The starting design was a 77-residue minibinder that had no reliably predicted way of sitting on its target, the gliding motility lipoprotein GldH from Rikenellaceae. Every structure and every statement about binding here comes from computation, with nothing measured by experiment.

Target sequence: MALCCMLLSAGCSGRPESRAVAVNPCGWKSVEEREVSFVNSDTVSLRELSVFAVTGGRCSAGCDSLPLEITVHTPDSLLFIERVVLPFGTDAAEGTVRQRTFRSHGVLRREGTYRFAVSHTSGTPVRGLRAVGIEITETEHGKR

Starting design: MKFKKLKVPYEDLNKDIAIEYVRENGIKDIKDADFSIEKSDDDDDPSFTLNFRSKGKYVSVFIDEGQIIGIIVRDAN

Backbone model:
């Protein structure tokens, strides 16, 4: 049942869904994947997928950008790998969010659990981050 | 900012407890907010998100192993 106007769209659809997990702010190692998951029940709406990081901890960041790798595991056992670079401000207050879209206008075609494993490819432990996460939003076009 | 640890398990959370918790941690203007919790279907996953929408605000509080690990505050239309 596609739902553009009724059940799934009825007042509850369209709000962002966001999940985050902790990382070690004094050294997030590249081998330490962090995973969040989302249960999908809308297989027709266009979605925007983004990755974010939250600054924090007692250890200052050492770089201007953060190369990330996002591995997406679908409910039907497909695997997609996306690579993005997050901008990384040196003047960020604790709790500042850095975010970038890695998939626009995508459809999550299966019901069930989508798992997003996030790792970095910086080559050295990353400092100054306390959390990483994934946000899924509905791409709006023409709804009034 | 130092956040206090959540002292109740996920299963015992309700709106009033969640609002008081985030107020104790310095997040204001969420009284009478629409409240929801996002958690995975994996019972062993200790992470979840508290969502509040009130007065043109949308606040997400990310918790992992009973600890706030991040907060996003956005304007809501």
């Amino acid at each position: 049942m596609a739902l553009c106007c009724m059940l799934l769209s009825a007042g509850c659809s369209g709000r962002p869904e966001s999940r985050a997990v902790a990382v070690n702010p004094c050294g997030w190692k590249s081998v330490e994947e962090r995973e969040v998951s989302f249960v999908n029940s809308d297989t027709v709406s266009l979605r925007e997928l983004s990755v974010f990081a939250v600054t924090g901890g007692r250890c200052s960041a050492g770089c201007d950008s953060l190369p990330l790798e996002i591995t997406v595991h679908t409910p039907d056992s497909l695997l997609f790998i996306e690579r993005v670079v997050l901008p990384f401000g040196t003047d960020a207050a604790e709790g500042t969010v850095r975010q970038r879209t890695f998939r626009s206008h995508g459809v999550l075609r299966r019901e069930g659990t989508y798992r997003f494993a996030v790792s970095h490819t910086s080559g050295t432990p990353v400092r100054g981050l306390r959390a990483v996460g994934i946000e899924i939003t509905e791409t709006e076009h023409g709804k009034r | 900012m130092k956040f206090k640890k959540l002292k109740v398990p996920y299963e015992d959370l309700n709106k009033d407890i969640a609002i008081e918790y985030v107020r104790e941690n310095g997040i204001k203007d969420i009284k009478d907010a629409d409240f929801s919790i996002e958690k995975s279907d994996d019972d062993d996953d200790p992470s979840f998100t508290l969502n509040f929408r009130s007065k043109g605000k949308y606040v997400s509080v990310f918790i992992d192993e009973g600890q706030i690990i991040g907060i996003i505050v956005r304007d809501a239309n």

Each trial mutated the binder and was compared with the working design, the best one up to that point.

## Trial 1: S47I + G70A

The binder's S47, on strand 2, and G70, on strand 4, had no dependable contacts to begin with. With S47I + G70A, predicted affinity rose sharply, and this became the working design. The binder settled into place, with I47 against the target's A20, V21 and A22, and A70 against its V54. Added nonpolar surface probably suited these hydrophobic strand residues, though neither mutation was tried alone.

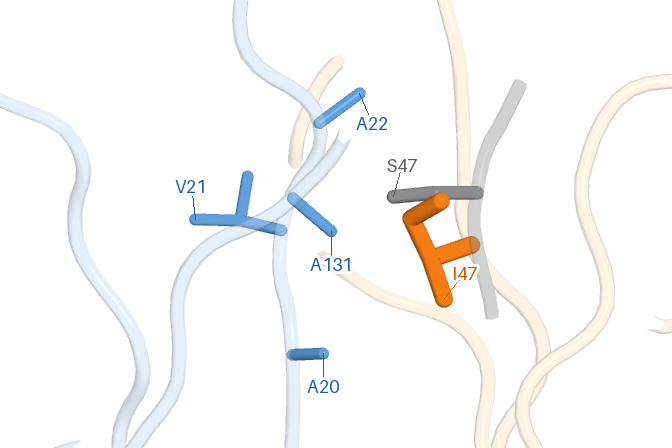
S47I near the target's A20, V21, A22 and A131, with the old binder overlaid on the new placement; close-ups show old side chains in gray, new ones in orange and target residues in blue. Dashes in these pictures mark polar contacts in a single prediction; the discussion ignores those that don't recur across predictions.

## Trial 2: D42R + R53F

The binder's loop residue D42 grazed the target's V21 and A22, while R53, on strand 2, made no lasting contact. Predicted binding was weaker with D42R + R53F, and the pair was dropped. R42 leaned on V21 but brought a positive charge near the target's R34, a plausible source of repulsion. F53 also made no lasting contact.

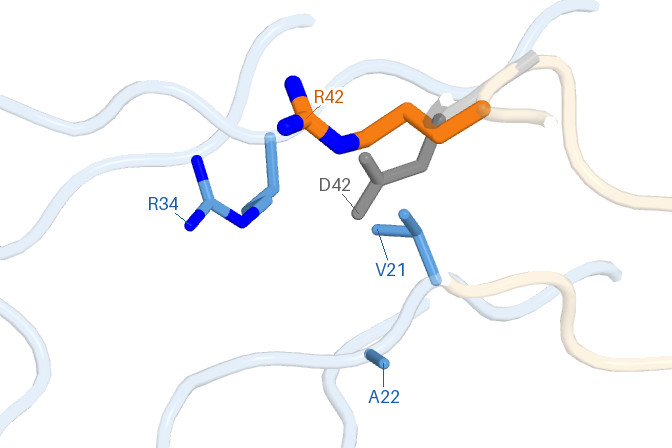
D42R beside the target's V21, A22 and R34.

## Trial 3: F62S

On binder strand 3, F62 rested against the target's S18, A20 and F52. F62S caused a steep fall in predicted affinity and was discarded. The binder no longer had a reliable placement, probably because a small polar serine could not cover the surface that the aromatic ring had buried.

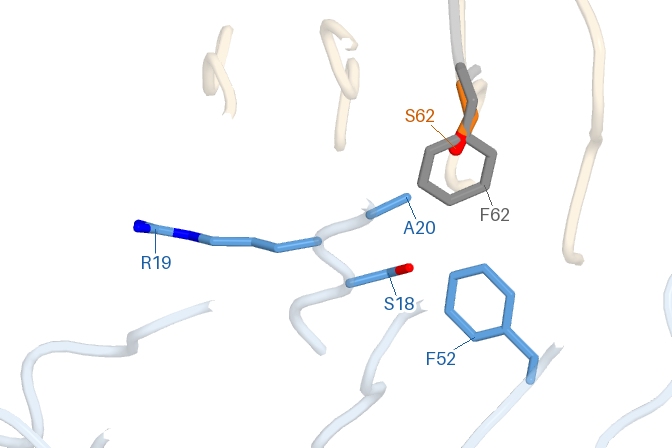
F62S with the target's S18, R19, A20 and F52.

## Trial 4: D45M + A70D

D45, in the binder's loop, touched the target's A22, and A70 touched its V54. Predicted binding became much weaker with D45M + A70D, so neither was kept. No dependable complex emerged. Pressing a charged aspartate against valine would be costly, although D45M may have contributed too.

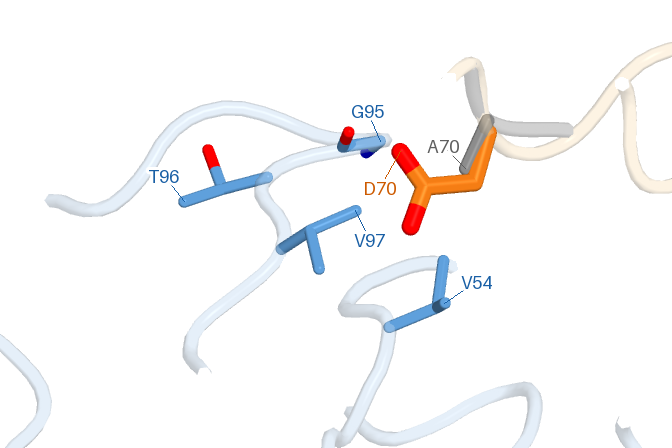
A70D overlaid on the working design's placement, near the target's V54, G95, T96 and V97.

## Trial 5: E38L + S40P

E38, on binder strand 1, formed a salt bridge with the target's R19, and the loop residue S40 lay against its V21. Predicted affinity fell with E38L + S40P, leaving the working design unchanged.

L38 touched the target's E17 and R19 but could not pair charges, and P40 only brushed R19. The binder's K39 and D41 picked up bonds to R19, while its N51 lost a hydrogen bond to the target's S18 backbone and its E65 lost a salt bridge to R130. The new bonds apparently did not repay the losses.

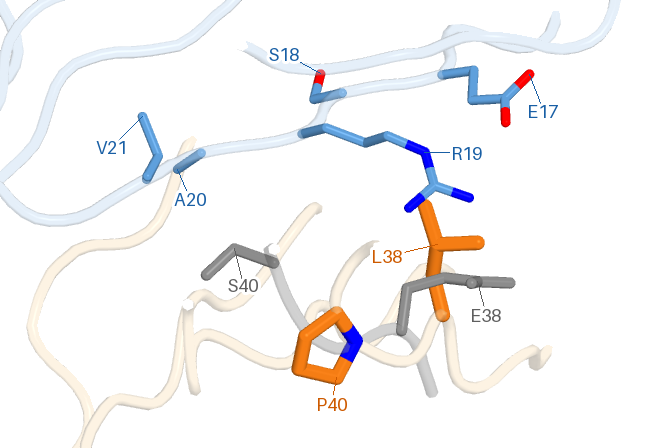
E38L + S40P along the target's E17, S18, R19, A20 and V21.

## Trial 6: I69Y + R74L

On binder strand 4, I69 lay against the target's R130, while R74 touched its P16 and formed a salt bridge with its E135. I69Y + R74L made predicted binding far weaker and was set aside. The binder's position became uncertain. Leucine could not preserve the salt bridge, and the bulky tyrosine may also have fitted poorly.

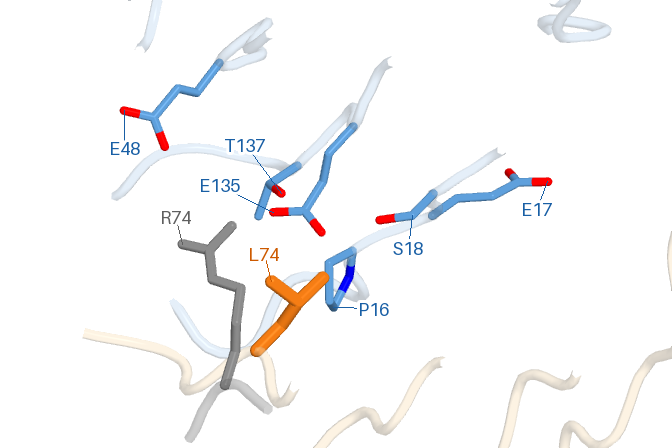
R74L overlaid on the working design's placement, with target residues including P16, S18 and E135.

## Trial 7: E38D

E38D shortened the binder side chain that paired with the target's R19 by one carbon. Predicted affinity rose, and the mutation joined the working design.

D38 kept both the packing and the salt bridge. Elsewhere, the binder's D42 paired with the target's R34, its T49 hydrogen-bonded to the A20 backbone, and its N51 reached E17, although its I72 lost touch with the target's F52. The shorter acid may have let the neighboring strands settle more favorably while preserving the charge pair.

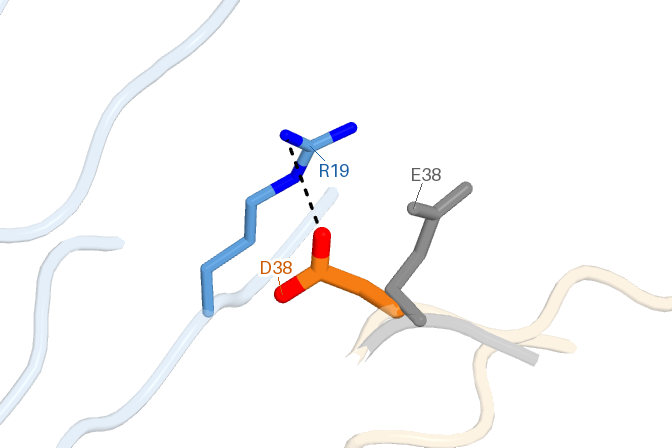
E38D beside the target's R19.

## Trial 8: D38L + A70L

The binder's D38 held the salt bridge to the target's R19, and A70 sat against its V54 and G95. Predicted affinity dropped a long way with D38L + A70L, and both were left behind. No reliable arrangement remained. The pair removed a favorable charge and possibly overfilled the space at position 70, but those costs could not be separated.

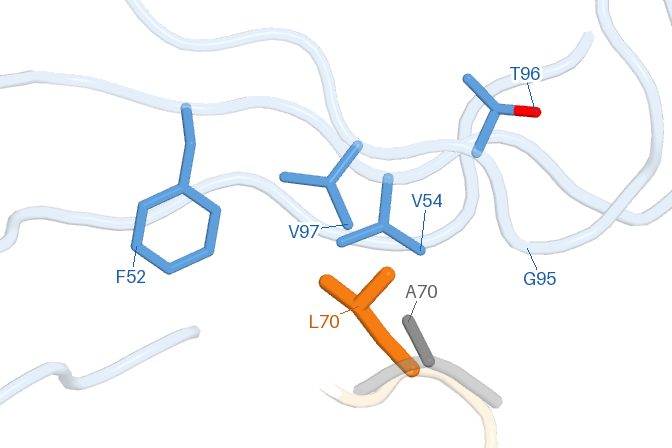
A70L overlaid on the working design's placement, near the target's F52, V54, G95, T96 and V97.

## Trial 9: R74D

The binder's R74 now touched the target's P16, hydrogen-bonded to S18 and paired with E135. R74D gave much weaker predicted binding and was not retained. The binder lost its defined position, most likely because a short acid facing E135 replaced attraction with repulsion. As a lone mutation, it showed how much depended on this arginine.

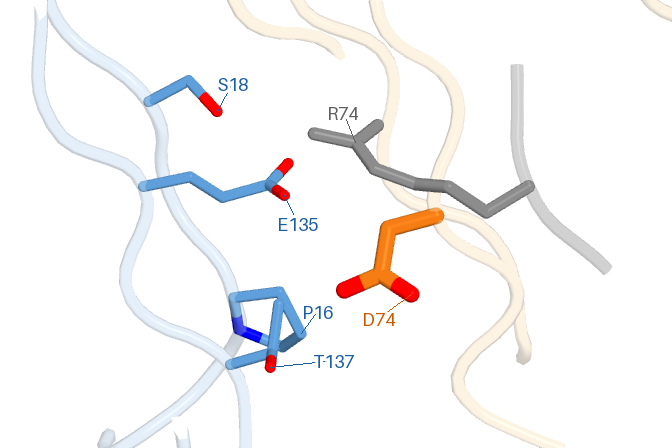
R74D with the target's P16, S18, E135 and T137.

## Trial 10: F62Y + I69Q

The binder's F62 covered the target's S18, A20 and F52, and I69 rested on its R130. With F62Y + I69Q, predicted affinity fell heavily, so the working design stood.

Y62 still touched A20 and F52 and hydrogen-bonded to S18, while Q69 stayed on R130. The binder's R74 packed against the target's E135 but left P16, and its A70 came away from V54. Accommodating the new polar groups may have shifted the sheet out of its close fit.

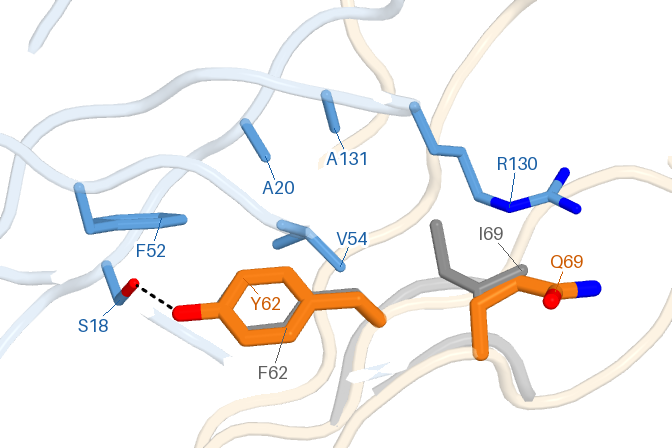
F62Y + I69Q among the target's S18, A20, F52, V54, R130 and A131.

## Trial 11: I69A

I69A trimmed the binder side chain lying against the target's R130. Predicted affinity was essentially unchanged, and I69 stayed. Alanine still reached R130, although the binder's E65 lost its salt bridge to that residue. Isoleucine's full bulk seemed unnecessary here.

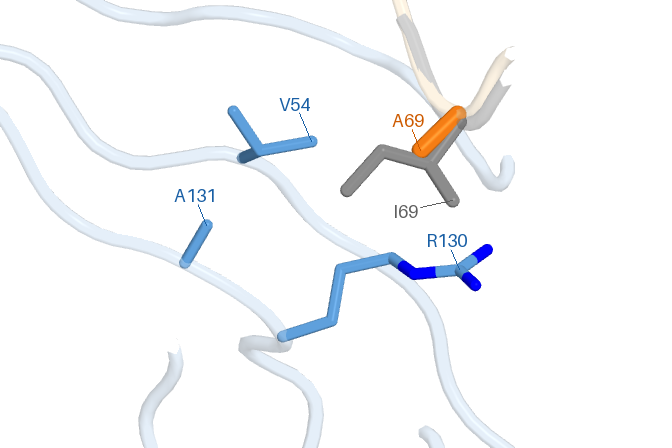
I69A near the target's V54, R130 and A131.

## Trial 12: D42I + V59K

The binder's D42 formed a salt bridge with the target's R34, whereas V59, on strand 3, had no regular target contact. Predicted binding was stronger with D42I + V59K, and both entered the working design.

Neither new side chain touched the target consistently. However, the binder's D41 took over the pairing with R34, and its S40 gained contact with R34 and a hydrogen bond to the target's E35 backbone. The binder's D45 let go of A22, and its T49 of R19 and A20. A rearranged loop may explain the gain, which cannot be assigned to either mutation.

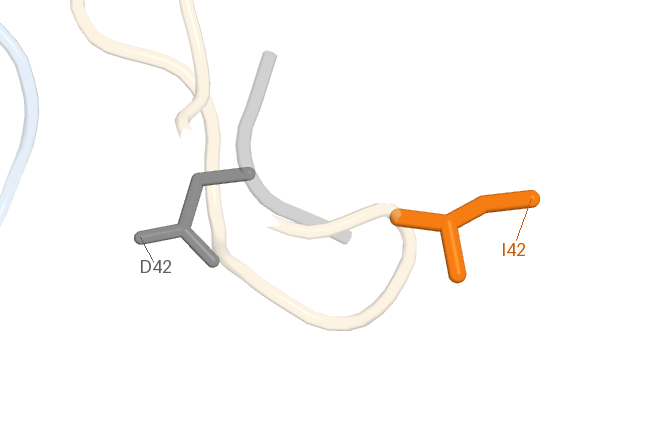
D42I, with the old binder overlaid on the new placement and no target residue near enough to be drawn.

## Trial 13: I47M + R74K

The binder's I47 lay across the target's A20, V21 and A22, and R74 contacted its P16 and E135. I47M + R74K brought a large fall in predicted affinity and was not carried forward.

M47 kept the same neighbors, and K74 kept the salt bridge to E135 but not the packing. Despite new contacts from binder residues 37, 38 and 42, its S40 lost the target's V21 and E35, and its D41 lost R34. Similar chemistry was apparently not enough, perhaps because both replacements differed in shape.

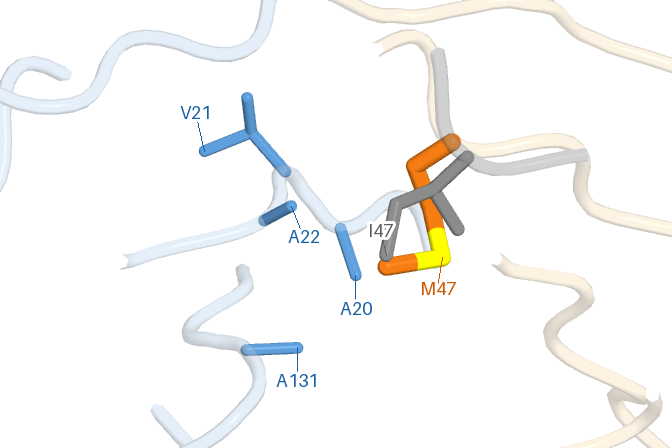
I47M against the target's A20, V21, A22 and A131.

## Trial 14: D38E + S60N

The binder's D38 paired with the target's R19, and S60, on strand 3, just reached its S18. Predicted binding was far weaker with D38E + S60N, and the pair was discarded.

E38 kept the salt bridge, and N60 hydrogen-bonded to S18. The binder's loop shifted, gaining contacts through I42, D43 and D45 while S40 lost the target's V21 and E35, and D41 lost R34. This agreed with the preference for aspartate in trial 7, though S60N may have shared the cost.

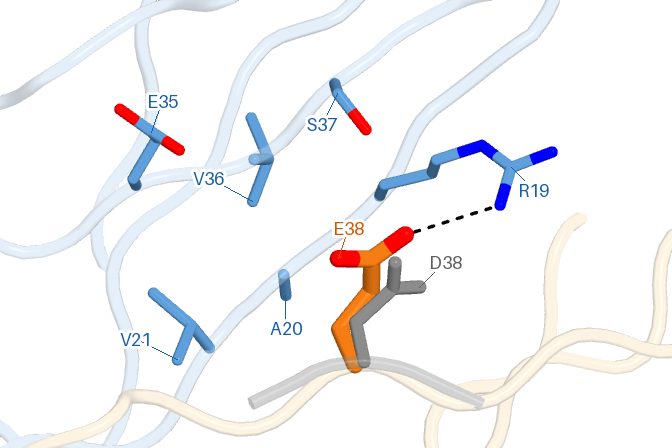
D38E with the target's R19, A20, V21, E35, V36 and S37.

## Trial 15: D44E + I69G

The binder's loop residue D44 formed a salt bridge with the target's R34, and I69 touched its R130. Predicted affinity fell sharply with D44E + I69G, so neither was adopted.

E44 kept the salt bridge, but G69 only skimmed the target's V54, G95 and R130, and the binder's S40 left V21. Since alanine had been tolerated at 69, glycine may have removed the last useful packing or loosened the strand. The longer acid could also have disturbed the loop.

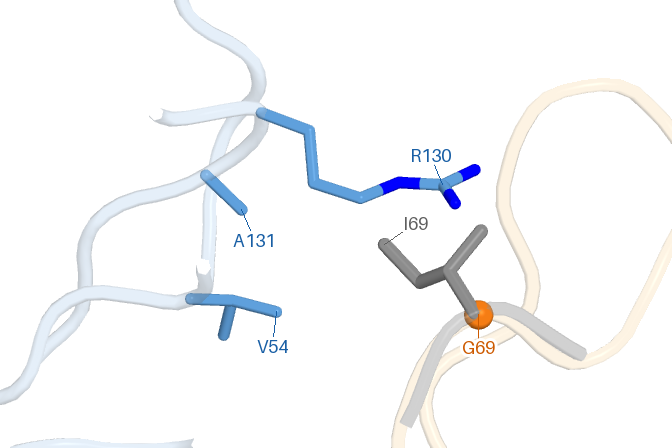
I69G near the target's V54, R130 and A131.

## Trial 16: S40Q + I72V

The binder's S40 touched the target's V21 and R34 and hydrogen-bonded to its E35 backbone. I72, on strand 4, rested on the target's F52 and V97. Much weaker predicted binding followed S40Q + I72V, and the working design was retained.

Q40 kept the hydrogen bond but lost V21, and the binder's D41 and D44 both lost their salt bridges to R34. V72 reached V97 but not F52. Glutamine probably displaced the loop while valine thinned the hydrophobic contact.

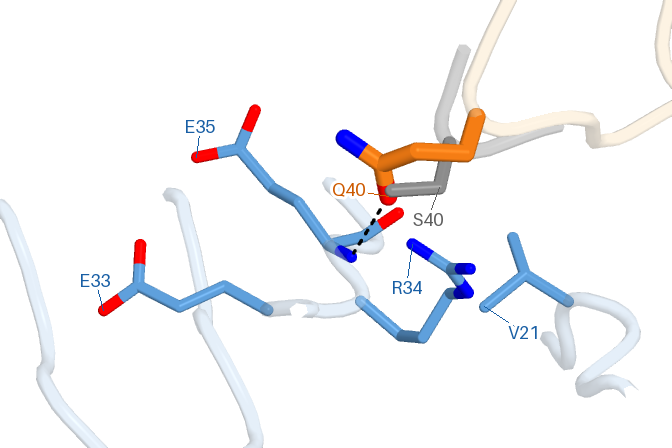
S40Q with the target's V21, E33, R34 and E35.

## What the target wants from a binder

The best design came from trial 12 and carried E38D + D42I + S47I + V59K + G70A. It had a confidently modelled interface and far stronger predicted binding than the start.

Final design: MKFKKLKVPYEDLNKDIAIEYVRENGIKDIKDADFSIDKSDIDDDPIFTLNFRSKGKYKSVFIDEGQIIAIIVRDAN

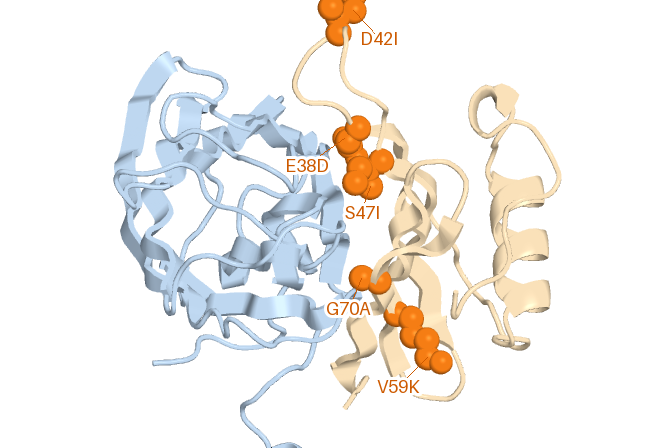
The whole final complex, with the target in pale blue, the binder in pale orange and side chains that differ from the start as orange spheres.

The predictions favored a closely fitted nonpolar center: binder I47 on the target's A20 to A22, F62 on S18, A20 and F52, a small A70 on V54, and I72 on F52 and V97. Position 69 accepted isoleucine or alanine.

Around that center, they favored complementary charges, with a short acid at binder position 38 for the target's R19, acids at 41 and 44 for R34, and arginine at 74 for E135. A small S40 suited the loop's contacts with the target's V21 and E35. The binder's D34 and D64 paired with the target's R15 and R130, and its D32, N51 and Y58 made further contacts along R15 to S18, but none of these was varied.

The clearest things to avoid, as predicted from single mutations, were replacing the ring at 62 with a small polar group and reversing the charge at 74. Paired mutations also argued, less directly, against bulk or charge at 70, glycine at 69, glutamine or proline at 40, and a positive charge near the target's R34. Even conservative swaps tended to lower predicted affinity when they came with lost contacts elsewhere.